Substitutions in a minibinder against Maturase K

The target was Maturase K from Rotaria, possibly a single domain of it.

Target sequence: MDERSFEHEFFLRIAQSFPLMEKLKVVNETPQKNKLCSESKHDNRDLSIIKYPHLNDLILYEVHDDYIEQFLVDTKMCVSNHVNLSIEYEPLRRVTHNFTRNVTRSSCTKLNSLYLNGKRRASKLVKTYFPHTKIL

Starting binder sequence: MRRRYIVEIEFRIGGRDPEIELEGLRFEIELSEEEARRARRLSERVEREPGSSVLEEALEILEAFGYDMSPLRPQIERSPDLEIEAFRFKERE

Backbone model:
Amino acid sequence: MDERSFEHEFFLRIAQSFPLMEKLKVVNETPQKNKLCSESKHDNRDLSIIKYPHLNDLILYEVHDDYIEQFLVDTKMCVSNHVNLSIEYEPLRRVTHNFTRNVTRSSCTKLNSLYLNGKRRASKLVKTYFPHTKIL
Amino acid sequence: MRRRYIVEIEFRIGGRDPEIELEGLRFEIELSEEEARRARRLSERVEREPGSSVLEEALEILEAFGYDMSPLRPQIERSPDLEIEAFRFKERE
Repeated sequence: MDERSFEHEFFLRIAQSFPLMEKLKVVNETPQKNKLCSESKHDNRDLSIIKYPHLNDLILYEVHDDYIEQFLVDTKMCVSNHVNLSIEYEPLRRVTHNFTRNVTRSSCTKLNSLYLNGKRRASKLVKTYFPHTKIL
Repeated sequence: MRRRYIVEIEFRIGGRDPEIELEGLRFEIELSEEEARRARRLSERVEREPGSSVLEEALEILEAFGYDMSPLRPQIERSPDLEIEAFRFKERE
């Protein structure tokens, strides 16, 4: 209750509590405590992959990079192809490793639309990384 | 006579920073005139007093109207910071 970070389990509880949720906005600059469990292939314990089956709009506003990882890394979250993402450019660039990272690519290729705050024009690299996405 | 309504509910967890805002508990429901009056009174109350003070009443009303709140109840009991921020209610035409 007095913890400031939203961990993976918290987002799983959101999915269970609000299965019909259509819009989710997250504000949290506090790093997650458990960062190691998501990218390891030799993991001793599997994480549940979270699904928000009715989610249309995802807004990540003033978030630590860990929350971008939470939603875009395909071992943590299964992103539907109807999702519209609103996000700041520079944090997205960092988490995707300048739009080359593979574990975030699956989610990024599925997005319906992408609003990039803090960037006036999408580069060719961005358009290649989000090939099916309307970039706003 | 029963009429169709669109119901929208917004929740907030946390408050300032950190914060989760949830929208789109949106559904159509058929209500009698009396049920519609109950829902309208709840909507007006939430506008005056958003937060946790009306959360349990909102849940009871939705269940009485036949909306399945069972996925939400266990998590609500574990999350005392959950607040209802809007309960919107409009006749579908």

All structures here were computed, not measured, so every effect on binding is a prediction.

1. The first variant modeled was G to R at position 24, and it appeared to impair binding severely. This loop glycine had only grazed target M21, yet with arginine the binder had no reliable placement. The turn may have needed glycine's small size or backbone freedom. The starting design stayed.

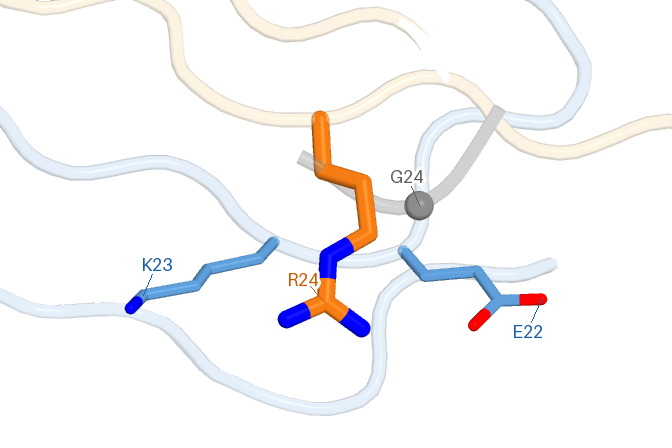
G to R at position 24 near target E22 and K23, with the old side chain in gray, the new in orange and target residues in blue. The close-ups each come from a single predicted structure, whose polar contacts are dashed; some don't hold up in repeat predictions, and the text doesn't count them.

2. Against the starting design, L to W at position 22 was predicted to bind worse. Leucine, on the binder's second strand, had rested against target F18 and M21. Tryptophan gave no trustworthy binding arrangement, perhaps because its ring was too bulky, and was dropped.

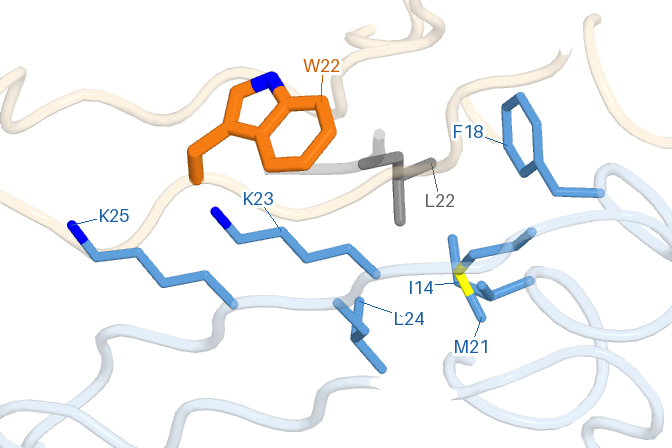
L to W at position 22, laid onto the earlier design's pose, near target I14, F18 and M21.

3. L to Y at position 25, on the third strand, disfavored binding in the model. Leucine had made no lasting contact, whereas tyrosine lay against target F18 and hydrogen-bonded to the backbone of target S17. Those gains did not explain the setback. Leucine stayed.

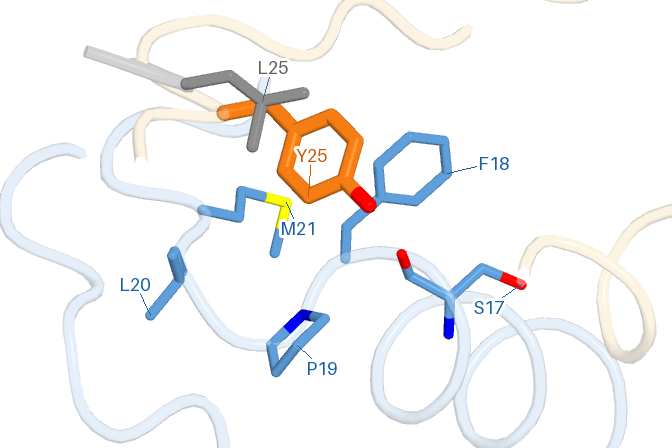
L to Y at position 25 near target S17 and F18.

4. Applied to the second strand, I to L at position 20 was predicted to be detrimental. Isoleucine had nestled among target F6, F10, L24 and V26. Leucine traded V26 for I14, and the binder shifted, its R26 pairing with target E22. Isoleucine, which branches nearer the backbone, probably fitted this hydrophobic patch better and was retained.

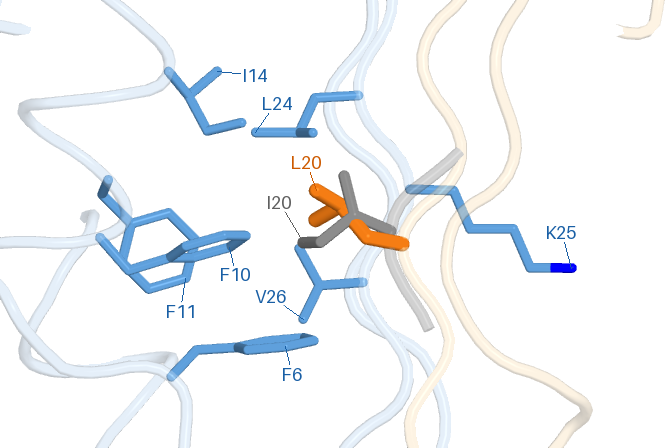
I to L at position 20 among target F6, F10, I14, L24 and V26.

5. Next came E to D at position 23, which appeared to weaken modeled binding. Glutamate, near the second strand's end, had made backbone hydrogen bonds with target E22 and K23. Aspartate left the binder's placement uncertain and was rejected. It keeps the charge but is shorter and less suited to strands, which may have unsettled the pairing.

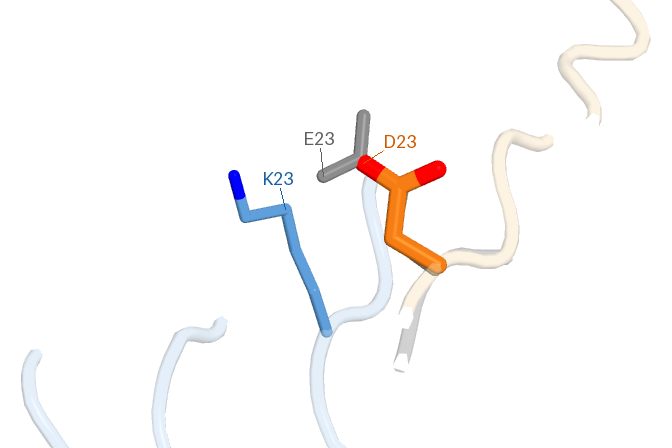
E to D at position 23 near target K23.

6. Against the starting design, Q to L at position 75 with R to E at position 78 was predicted to bind better. On the third helix, glutamine had touched target S17, while leucine also reached target R13 and F18. Position 78 exchanged a like-charge encounter with target R13 for a salt bridge. Binder D81 paired with target R4, which lost its hydrogen bond to binder D17. Hydrophobic coverage and charge matching could both have helped, and this became the best design so far.

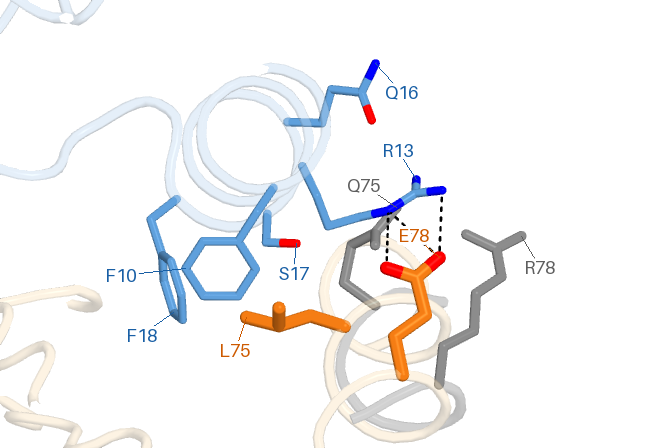
Q to L at position 75 and R to E at position 78 near target R13, S17 and F18.

7. Together, P to K at position 71, P to Y at position 74 and L to D at position 75 strongly disfavored predicted binding. Along the third helix, lysine hydrogen-bonded to the backbone of target Q16, replacing proline's bond to S17, and tyrosine lost proline's contact with target R13. Aspartate hydrogen-bonded to target S17 but gave up R13 and F18. Charge in a hydrophobic spot was one plausible cause. None was kept.

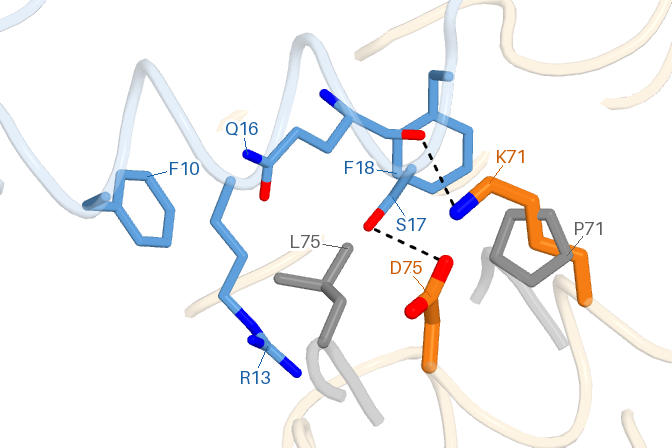
L to D at position 75 and P to K at position 71 near target R13, Q16, S17 and F18.

8. In the loop before the second strand, P to V at position 18 was predicted to be beneficial. Both residues leaned on target F6 and N28, but binder D17 no longer sat near the like-charged target E29. That relief, or valine's preference for extended backbones, may have helped. Valine was carried forward.

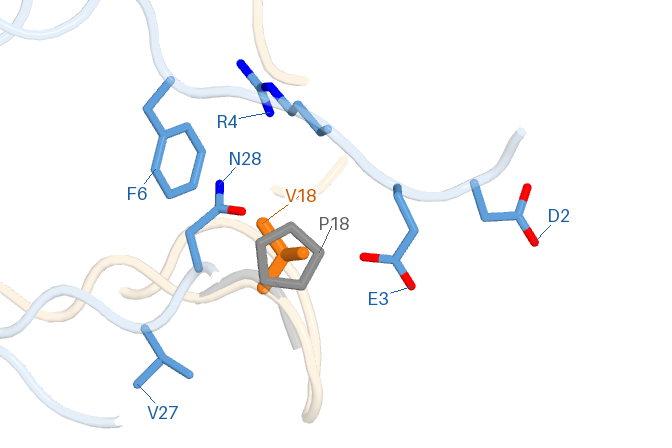
P to V at position 18 near target F6 and N28.

9. Modeled next were V to K at position 18, I to L at position 20 and L to S at position 25, which appeared to impair binding. Lysine gained a salt bridge with target E3 and a hydrogen bond to T30, but left F6. Leucine again traded target V26 for I14, and serine lost the contact position 25 now had with target F18. The polar gains apparently could not repay the hydrophobic losses, and all were discarded.

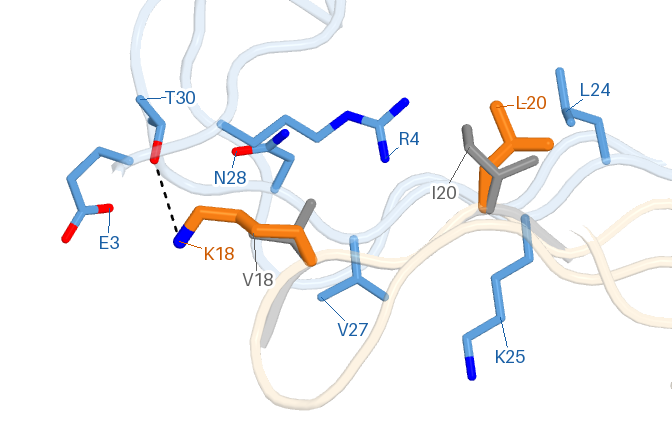
I to L at position 20 and V to K at position 18 near target E3, L24, N28 and T30.

10. Versus the best design so far, P to K at position 74 was predicted to bind worse. Both helix residues lay against target R13, so the contacts offered little explanation. Lysine may have brought an unwelcome positive charge, or lacked proline's shaping of the helix. Proline stayed.

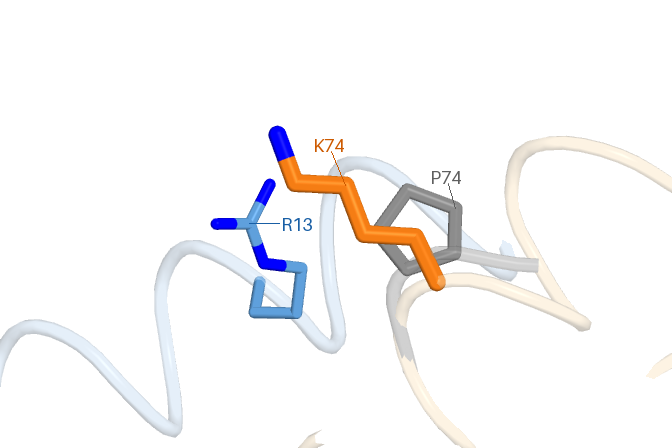
P to K at position 74 near target R13.

11. E to Y at position 21 with P to L at position 74 heavily disfavored binding in the model. Glutamate had lain against target K25 and paired with its backbone. Tyrosine did both with target V27 instead, suggesting that the strand had slipped out of register. On the helix, leucine scarcely reached target R13. Neither could be blamed alone, and neither was kept.

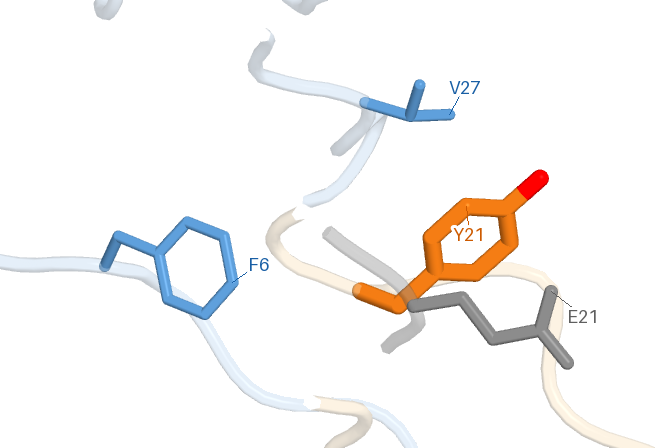
E to Y at position 21, with the old binder laid onto the new pose, near target F6 and V27.

12. Applied to the second strand, L to I at position 22 was predicted to be beneficial. Isoleucine kept target I14, F18 and M21 while releasing L24. Beside it, binder E21 gained a salt bridge with target K25, and binder E23 a backbone bond with target E22. Isoleucine's strand preference may have steadied the pairing, and it joined the best design so far.

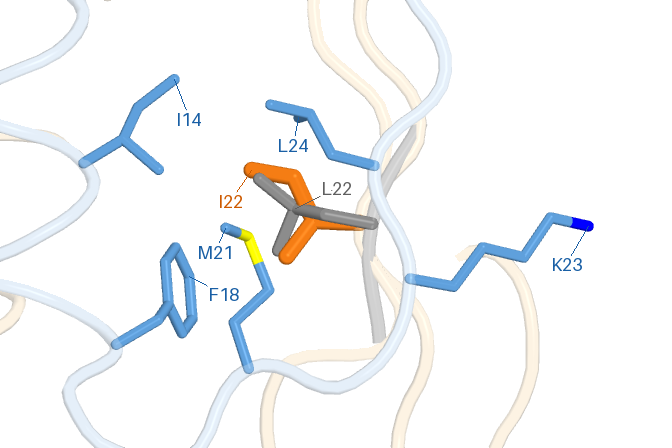
L to I at position 22 near target I14, F18, M21 and L24.

13. The following variant, E to Y at position 23, appeared to impair modeled binding. Tyrosine preserved the strand's backbone bonds and its contact with target K23, but lost the salt bridge to that lysine. Binder E21 also lost its bridge to target K25. These losses seemingly outweighed removing a charge near target E22, so glutamate remained.

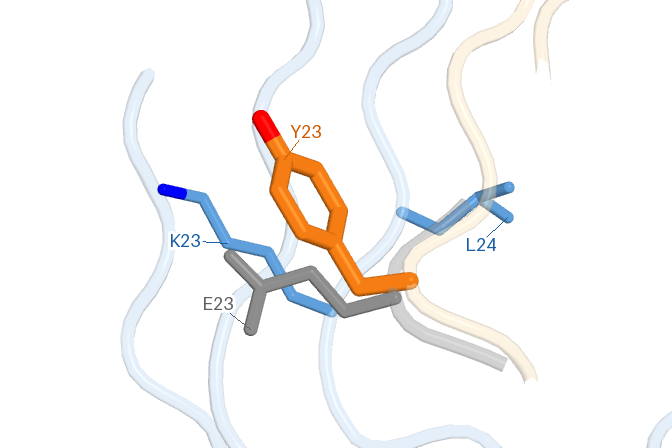
E to Y at position 23 near target K23 and L24.

14. Versus the best design so far, F to M at position 11, D to P at position 17 and L to H at position 25 were together predicted to bind better. Methionine kept the first strand's contact with target F18, and loop position 17 still only brushed the target. Where leucine had lacked steady contact, histidine spread across target F18, P19, L20 and M21 and hydrogen-bonded to the L20 backbone. Binder R26 also paired with target E22. Histidine was a plausible contributor, though never tested alone, and all were adopted.

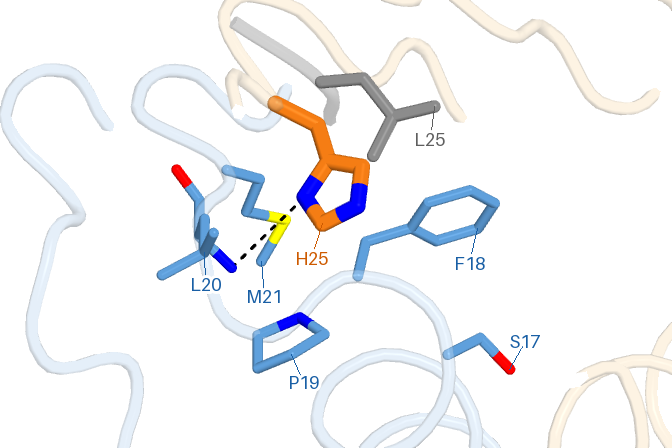
L to H at position 25 near target F18, P19, L20 and M21.

15. D to F at position 81, in the loop after the third helix, disfavored predicted binding. Aspartate had formed a salt bridge with target R4, whereas phenylalanine found no lasting partner. Binder S79 lost its hydrogen bond to that arginine, and binder L75 left target F18. The site evidently suited an acid, and aspartate stayed.

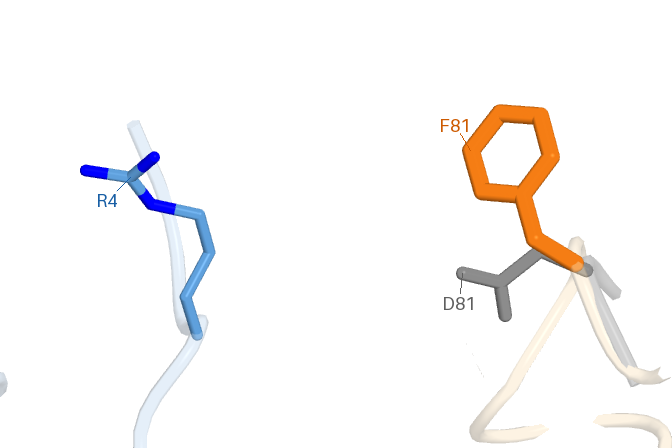
D to F at position 81 near target R4.

16. In the loop after the first strand, R to K at position 16 was predicted to be detrimental. Arginine had hardly reached target E62. Lysine formed a salt bridge with target E3, hydrogen-bonded to T30 and touched F6 and N28. However, the binder moved, its M11 leaving target F18 and its V18 leaving target R4 and N28. The displacement probably cost more than lysine gained, so arginine was retained.

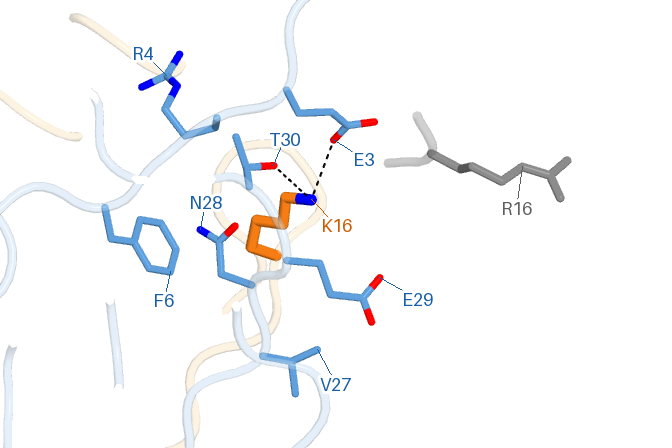
R to K at position 16, with the old binder laid onto the new pose, near target E3, F6, N28 and T30.

17. Modeled on the third helix, P to S at position 71 appeared to leave binding essentially unaffected. Serine preserved the contact with target Q16 and the backbone hydrogen bond to target S17. It also touched S17, which binder L72 released, plausibly an even exchange. Proline stayed.

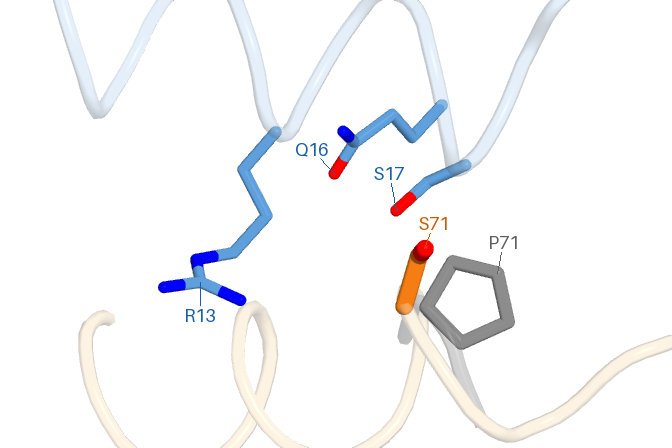
P to S at position 71 near target Q16 and S17.

The best design overall was variant 14, which included the substitutions from variants 6, 8 and 12. It was predicted to bind far better than the starting design, with a confidently modeled interface.

Final binder sequence: MRRRYIVEIEMRIGGRPVEIEIEGHRFEIELSEEEARRARRLSERVEREPGSSVLEEALEILEAFGYDMSPLRPLIEESPDLEIEAFRFKERE

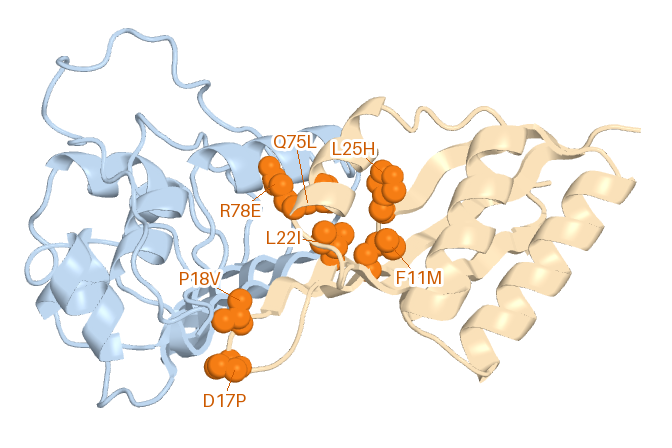
The final complex, with the target in pale blue, the binder in pale orange and side chains that differ from the start as orange spheres.

The predictions favored a binder strand whose positions 19, 21 and 23 paired with the target backbone from V27 to E22. Branched hydrophobic side chains suited this stretch: binder V18 against target F6, I20 against target F6, F10, I14 and V26, and I22 against target F18 and M21. Binder M11, H25, L72 and L75 surrounded target F18, with the histidine also supplying a hydrogen bond.

Around that core, the models favored complementary charges, with binder E23 at target K23, binder R26 at target E22 and binder D81 at target R4. Binder E78 removed a like charge near target R13, although its salt bridge was not evident in the final complex. Glycine at 24 and proline at 74 were best left alone, while position 71 tolerated serine. The predictions argued against tryptophan at 22, leucine at 20, replacing the acids at 23 or 81, and adding polar contacts at the expense of hydrophobic packing or strand alignment.